Nanobody variants against a Thermoprotei SHSP domain-containing protein

The target was an SHSP domain-containing protein from Thermoprotei, possibly a single domain of it.

Target sequence: MEGLSPIYKWTKPLSYDMVYRGFNKARIVVFAEALDENNYKVVAREKDLLIYGYDELSNETYYLKIKLWFKIKKVEKVLKNGILTLNVKGKRFWIF

Starting nanobody, numbered sequentially along the chain: QVQLQESGGGLVQAGGSLRLSCAASGTGRTFEVMGWYRQAPGKEREFVAAISIGGNSGYADSVKGRFTISRDNAKNTVYLQMNSLKPEDTAVYYCAVFDFDDDDFPPSIYWGQGTQVTVSS

Predicted complex (target, then binder):
């Protein structure tokens, strides 16, 4: 599939793990060796977390969608050494 | 204090196999990610493989199908089975662990001192 836009290329999924921390936090680890530290996006919408990037050298699009238990309010992210780590936070609650 | 002890490196003929091990000590914590990186002379350190606490893994394209990463959470140890070795795999192999704290971000990364792998043609 040559000469087509990246949207028509095969999308390669990224492997990940997620651990919930309490009612409103999640830690996510994405195996992201293929992502460019300077050319990827993390987008949060409602309970959905979307991670994607385009590698111009390989002409590959990488994509991951993760659904969380809670509505996402904040995402902290760092891509380093091929690992994308994410702290995902929802609305803070006082539980008493 | 986290300490990483790597073993299993050495000299092997092309087509051969080696198994690397890295044991983490000095903490009761199980690391969210354990992995292997390598650095050949004159090159930057590159990702080889990593495995999460849940057992999901990722590999560099250059090693897919030849290398297998695994971990033993009870021993806090990560392994790299390297099969069908090529001269291009010659490098110092480093163990790395990613240590998450509930209140800290980004995670702390701890590195081993490296073990030499040399693949002769």
């Amino acid at each position: 599939m040559e000469g087509l836009s990246p949207i028509y290329k095969w999308t390669k999924p990224l492997s990940y793990d997620m651990v919930y921390r309490g009612f409103n936090k999640a830690r996510i680890v994405v195996f992201a060796e293929a992502l460019d530290e300077n050319n990827y996006k993390v987008v949060a919408r409602e309970k959905d977390l979307l991670i994607y990037g385009y590698d111009e050298l390989s002409n590959e699009t990488y994509y991951l969608k993760i659904k969380l238990w809670f509505k996402i309010k904040k995402v902290e992210k760092v891509l380093k050494n091929g690992i994308l780590t994410l702290n995902v936070k929802g609305k803070r609650f006082w539980i008493f | 204090q986290v300490q990483l002890q790597e073993s299993g490196g050495g000299l092997v003929q092309a087509g051969g196999s080696l198994r690397l091990s890295c044991a983490a000590s000095g903490t009761g914590r199980t690391f969210e990610v354990m992995g292997w990186y390598r650095q050949a002379p004159g090159k930057e350190r590159e990702f080889v493989a990593a495995i999460s606490i849940g057992g999901n893994s990722g590999y560099a394209d250059s090693v897919k199908g030849r290398f297998t990463i695994s971990r033993d959470n009870a021993k806090n140890t990560v392994y790299l089975q390297m099969n069908s070795l090529k001269p291009e795999d010659t490098a110092v192999y480093y163990c790395a662990v990613f240590d998450f704290d509930d209140d800290d971000f980004p995670p702390s990364i701890y590195w081993g001192q490296g073990t030499q792998v040399t693949v002769s043609s």

All structures and binding effects here were predicted by a model, and experiments might show something different.

Variant 1, F105P in CDR3, ranked worse than the starting nanobody, which remained the parent sequence. F105 had lain across target strand residues E76, K77, V78, T85, L86 and N87, whereas proline kept no lasting contact, and binder P107 also left target T85. New contacts from binder E32, N56 and S57 apparently did not make up for uncovering that patch in this sequence.

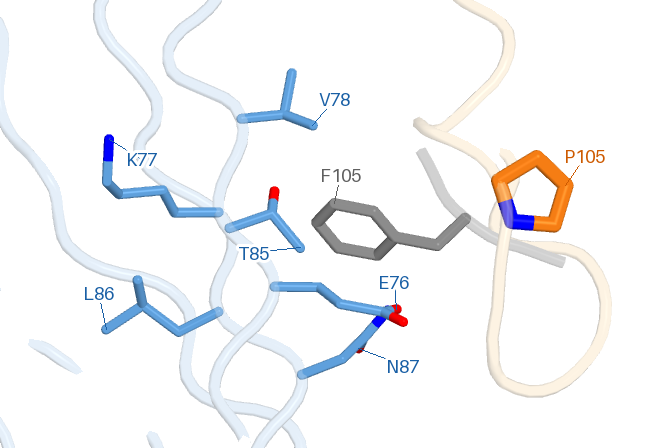
F105P beside target E76, K77, V78, T85, L86 and N87, with the old side chain gray, the new one orange and target residues blue. Throughout, dashed lines are the polar contacts of just the one model drawn; some don't hold up in repeat predictions, and the text doesn't count them.

Variant 2 combined I51S/S57T/P107R, and computed binding went down sharply. In CDR2, I51 and S57 had only grazed the target, while P107 in CDR3 had rested on target T85. The variant could not be placed reliably on the target, so no contacts showed which change was responsible.

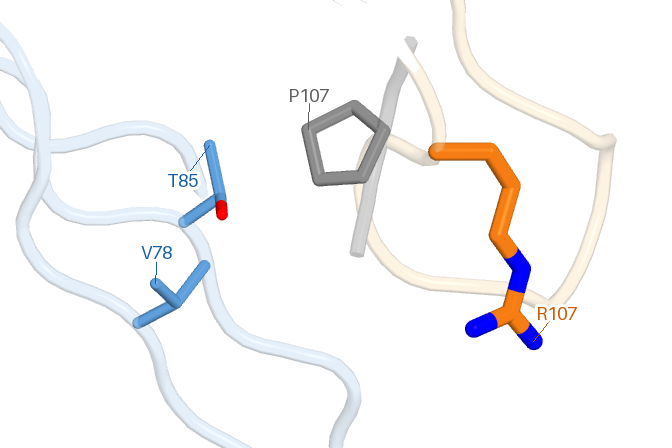
P107R overlaid on the parent's pose, with target V78 and T85.

Variant 3, E32S/I53L/F98T/F100S, ranked far worse. E32 in CDR1 had formed a salt bridge with target R27, and I53 in CDR2 had brushed target D17. In CDR3, F98 had covered target I83, and F100 had covered target R27, V29 and T85. No dependable complex emerged. Trading both rings for small polar groups plausibly removed hydrophobic packing, though neither change was isolated.

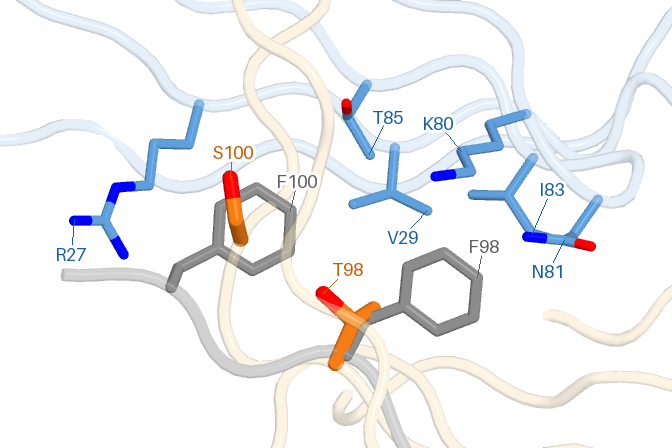
F100S and F98T overlaid on the parent's pose, with target R27, V29, K80, N81, I83 and T85.

Variant 4, E32I/N56L/F105L, was expected to hurt binding greatly. It replaced the binder's salt-bridge partner for target R27, the CDR2 asparagine that hydrogen-bonded to target D17 and the Y16 backbone, and the CDR3 ring near target V78. The binding arrangement became uncertain, leaving the loss unexplained.

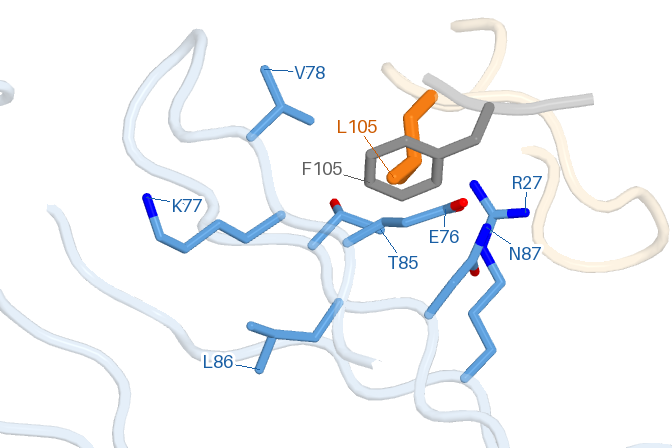
F105L with target R27, E76, K77, V78, T85, L86 and N87.

With S52R/D102W/P107Y in variant 5, computed binding fell steeply. S52 in CDR2 had fitted against target D17 and F31, hydrogen-bonding to D17. In CDR3, D102 had paired with target R21, and P107 had touched target T85. Arginine can complement an aspartate but may have been too large for this spot, although there was no trustworthy pose to confirm it.

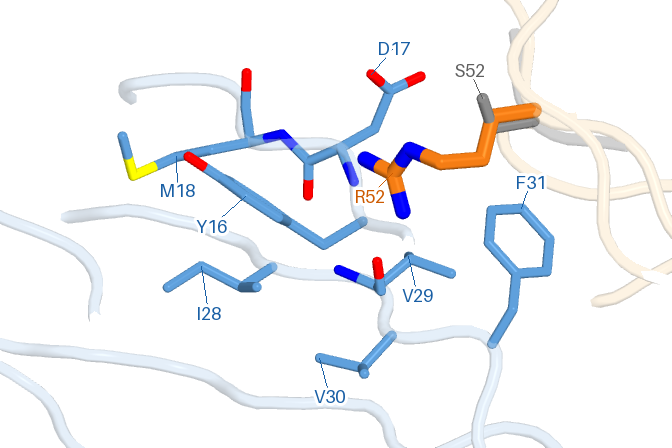
S52R overlaid on the parent's pose, with target Y16, D17, M18, I28, V29, V30 and F31.

Variant 6, V33P/A50G/F100K/D104Y, ranked much worse. V33 in CDR1 had contacted target V29 and I83, A50 in CDR2 had met target F31, and D104 in CDR3 had skimmed target N87. The prediction did not settle on a complex. Thinner nonpolar packing, together with a lysine at binder position 100 near positively charged target R27, was a possible cause.

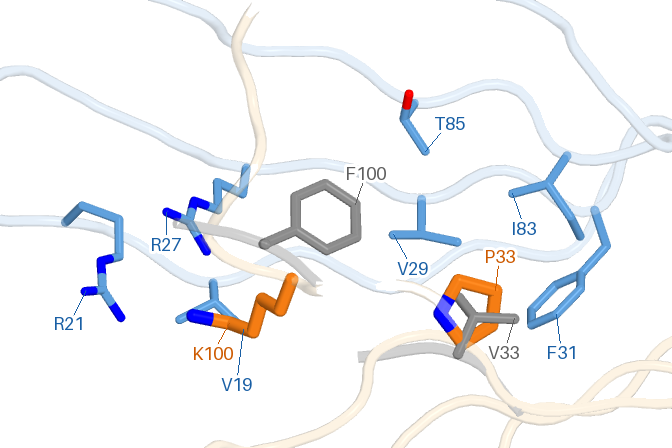
F100K and V33P overlaid on the parent's pose, with target V19, R21, R27, V29, F31, I83 and T85.

Variant 7, N56H in CDR2, ranked about the same and was not kept. Histidine lay against target Y16 and D17 without the asparagine's hydrogen bonds, and the salt bridge from binder E32 to target R27 also disappeared. These polar contacts therefore seemed replaceable, perhaps offset by packing from the ring.

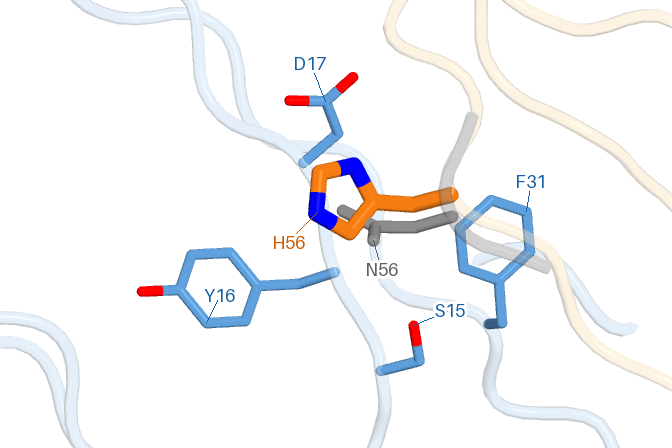
N56H with target S15, Y16, D17 and F31.

In variant 8, G55S left computed binding essentially level, and the parent sequence stayed. This CDR2 glycine had scarcely reached target D17, and serine made no persistent contact, so there was probably little to gain or lose.

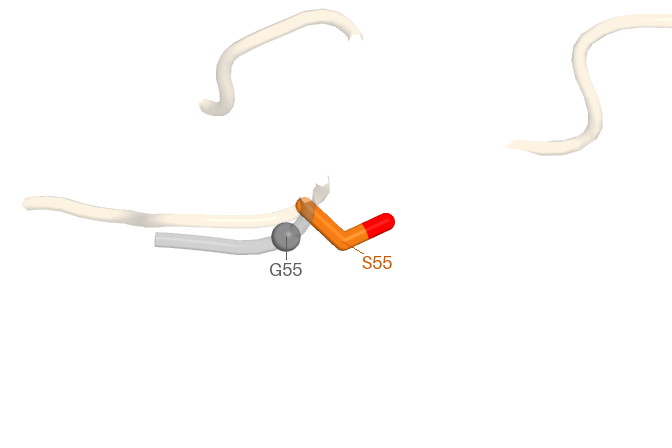
G55S, with no target residue near enough to be drawn.

Variant 9, N56Y, ranked better and became the parent sequence. Tyrosine gave up the asparagine's hydrogen bonds and spread over target Y16, D17 and F31. A broad ring probably suited this partly aromatic surface better than asparagine or the smaller histidine. The gain came despite losing the salt bridge from binder D102 to target R21.

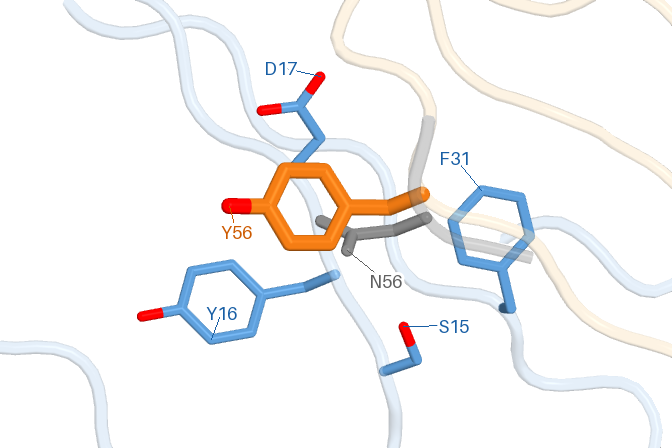
N56Y with target S15, Y16, D17 and F31.

Variant 10 carried V33I/S57W/F100Y/I109N and was expected to hurt considerably. Binder V33 and F100 had shared target V29, while S57 in CDR2 and I109 in CDR3 had made only glancing contact. No reliable placement was found. Added bulk might have disturbed the fit, but no single change could be blamed.

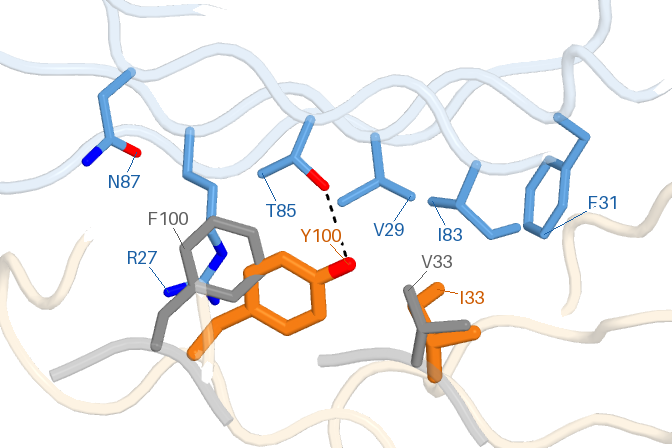
F100Y and V33I with target R27, V29, F31, I83, T85 and N87.

For variant 11, E32L/I53V/F100Y/F105T, computed binding went up, making it the new parent sequence. In CDR1, L32 exchanged a salt bridge for packing against target R27 and V29, while V53 in CDR2 stayed marginal. In CDR3, Y100 kept the ring's packing and hydrogen-bonded to target T85, although a backbone bond to target R27 was lost. Binder T105 covered less than phenylalanine had but hydrogen-bonded to target E76 and N87, and binder P107 left target T85. Nonpolar cover near the valine and hydroxyls facing polar groups may both have contributed, but the gain belonged to the set.

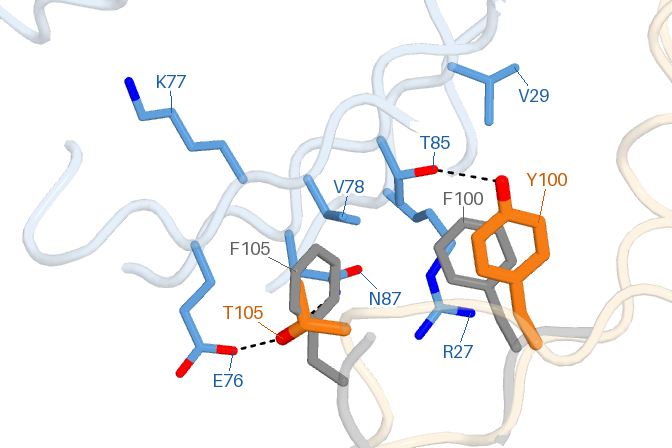
F105T and F100Y with target R27, V29, E76, K77, V78, T85 and N87.

Variant 12, T105P, ranked level with the parent sequence and was not adopted. Proline lost the hydrogen bonds to target E76 and N87 and only brushed target V78 and N87, suggesting that those bonds added little. Proline had been costly in variant 1, so its effect seemed to depend on the residue it replaced or on the surrounding sequence.

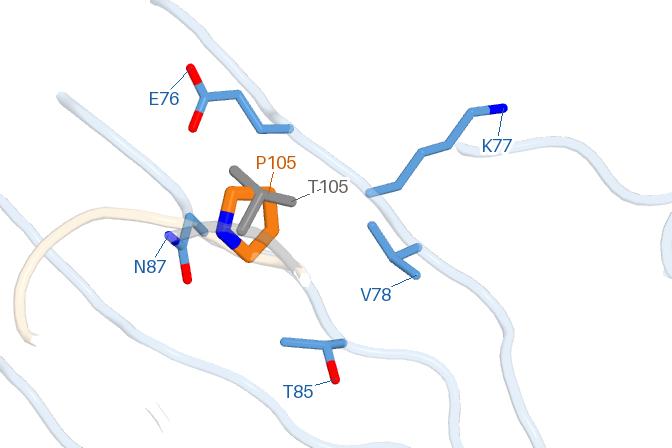
T105P with target E76, K77, V78, T85 and N87.

Variant 13, D101E/T105P/P106T in CDR3, was expected to help and was carried forward as the parent sequence. Binder E101 retained the backbone hydrogen bond to target R27, and P105 now sat against target E76, V78 and N87. Binder T106 made only light contact, while its neighbor P107 gained packing on target K80. Since T105P alone had been neutral, the accompanying changes probably adjusted how the loop lay on the strands.

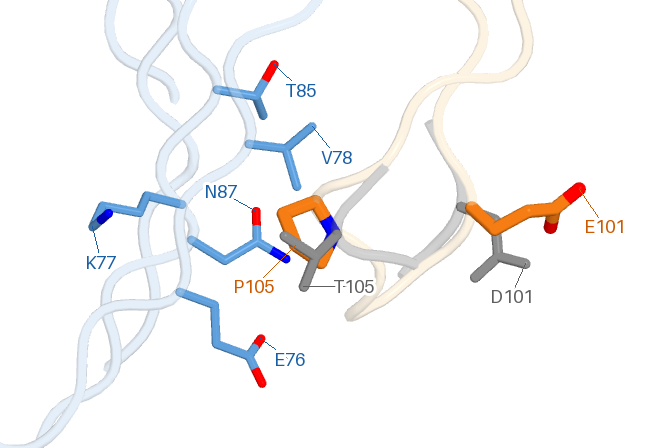
T105P and D101E with target E76, K77, V78, T85 and N87.

Variant 14, L32A/Y56P/Y100N/E101R, sent computed binding far down. Binder A32 no longer reached target R27 and V29, and N100 kept target R27 but lost V29 and T85. Binder P56 still touched target Y16 and D17. Backbone hydrogen bonds from binder positions 101 and 104 to target R27 vanished, as did some packing by binder P105 and P107. Smaller side chains around target V29 and a like charge beside target R27 may together have loosened CDR3.

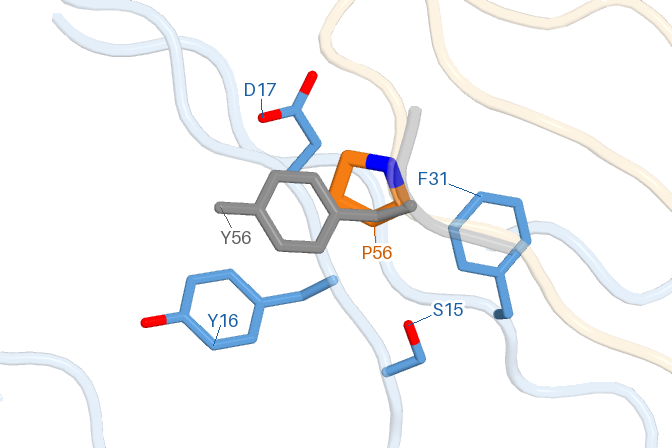
Y56P with target S15, Y16, D17 and F31.

Variant 15, G54T/F98L/Y100L, ranked far below the parent sequence. The G54 backbone in CDR2 had hydrogen-bonded to target D17, and the CDR3 rings had covered target R27, V29, I83 and T85. No convincing complex was predicted. Leucine may have been a poor substitute for flat rings, or threonine may have strained the CDR2 backbone.

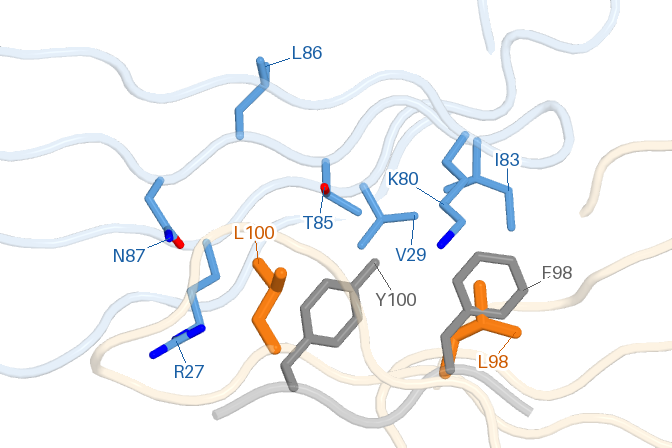
Y100L and F98L with target R27, V29, K80, I83, T85, L86 and N87.

Variant 16, Y56R/S57A/P105V, was expected to make little difference, and the parent sequence was retained. Binder R56 lay on target Y16 and D17 as tyrosine had, perhaps through its long chain and flat end. Binder A57 preserved a backbone hydrogen bond to target S15. Binder V105 regained the broad footprint of the original phenylalanine while P107 lost target K80, and the wider contact brought no net benefit.

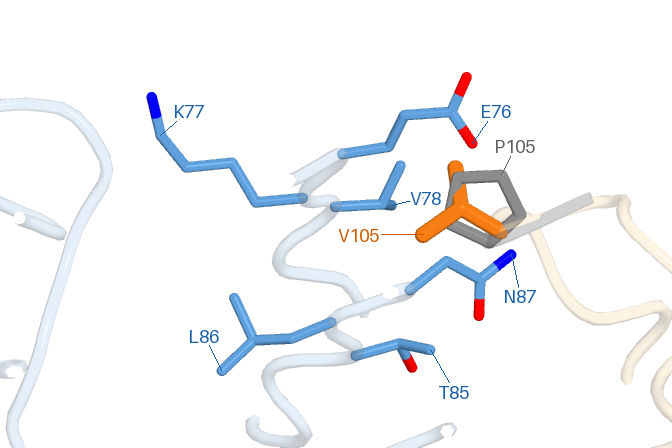
P105V with target E76, K77, V78, T85, L86 and N87.

With variant 17, S52W/G54R/S57G/Y100L, computed binding dropped heavily. The replaced CDR2 residues had hydrogen-bonded to target D17 and S15, and binder Y100 to target T85. The variant's position on the target was unresolved. Crowding near target D17 would fit variants 5 and 15 too, though losing the CDR3 ring could also have mattered.

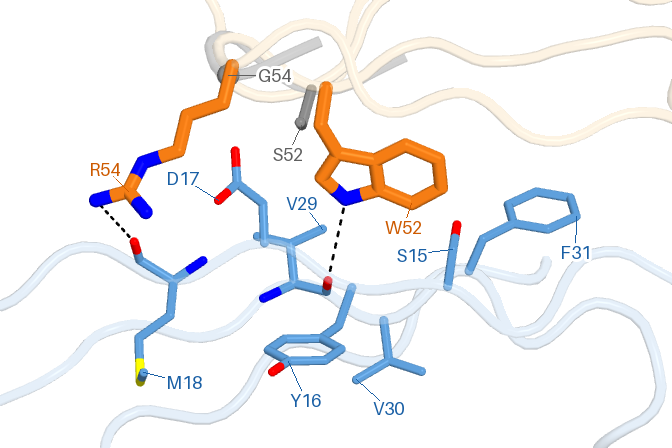
S52W and G54R with target S15, Y16, D17, M18, V29, V30 and F31.

Variant 18, A50L/Y56L/G58V in CDR2, ranked much worse. Binder position 50 switched from target F31 to I83, binder V58 and V33 met target F31, and L56 only skimmed the surface that tyrosine had covered. Binder Y37 lost its packing on target N81, and S57 lost its bond to target S15. Extra bulk near target F31 seemed to have shifted the interface, and new CDR3 contacts with target K80 and N81 did not compensate.

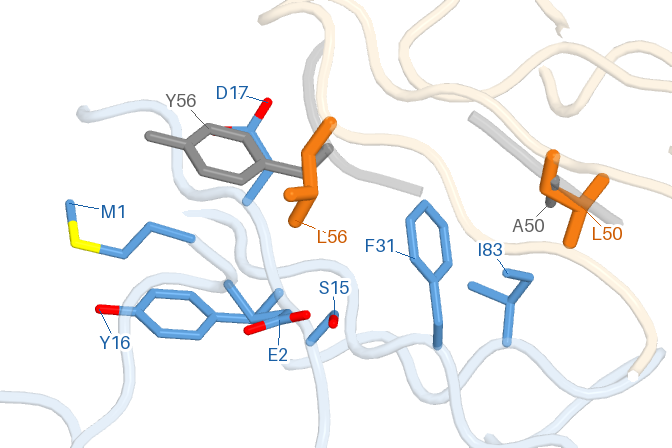
Y56L and A50L with target M1, E2, S15, Y16, D17, F31 and I83.

The best design overall was variant 13, which differed from the start by E32L/I53V/N56Y/F100Y/D101E/F105P/P106T. It ranked far better than the starting nanobody, and its interface was predicted with confidence.

Final sequence: QVQLQESGGGLVQAGGSLRLSCAASGTGRTFLVMGWYRQAPGKEREFVAAISVGGYSGYADSVKGRFTISRDNAKNTVYLQMNSLKPEDTAVYYCAVFDYEDDDPTPSIYWGQGTQVTVSS

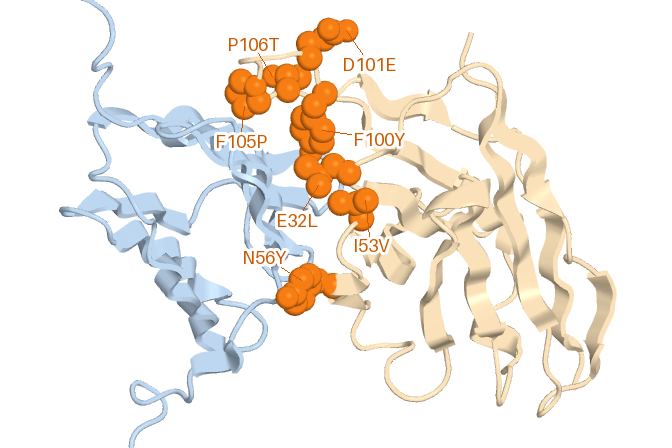
The whole final complex, with the target pale blue, the binder pale orange and side chains that differ from the start as orange spheres.

The predictions favored nonpolar cover over the target's strand surface at R27, V29, I83 and T85, supplied by binder L32, V33, F98 and Y100, with the tyrosine also hydrogen-bonding to T85. Near target Y16, D17 and F31, they favored small residues at binder positions 50, 52 and 54 beside a broad side chain at 56. Tyrosine there was the only change that helped when made alone, although arginine was tolerated in one combination.

Around these patches, the favored design held target R27 through the backbones of binder E101 and D104, paired binder D103 with target R21 and K25, and set framework Y37 and F47 against target N81 and E33, respectively. Binder position 105 accepted several side chains depending on context, and the starting salt bridges from binder E32 and D102 appeared dispensable. The predictions argued against bulk at the small CDR2 positions and against removing the rings at binder positions 98 and 100, though both cautions rested on variants with several changes at once.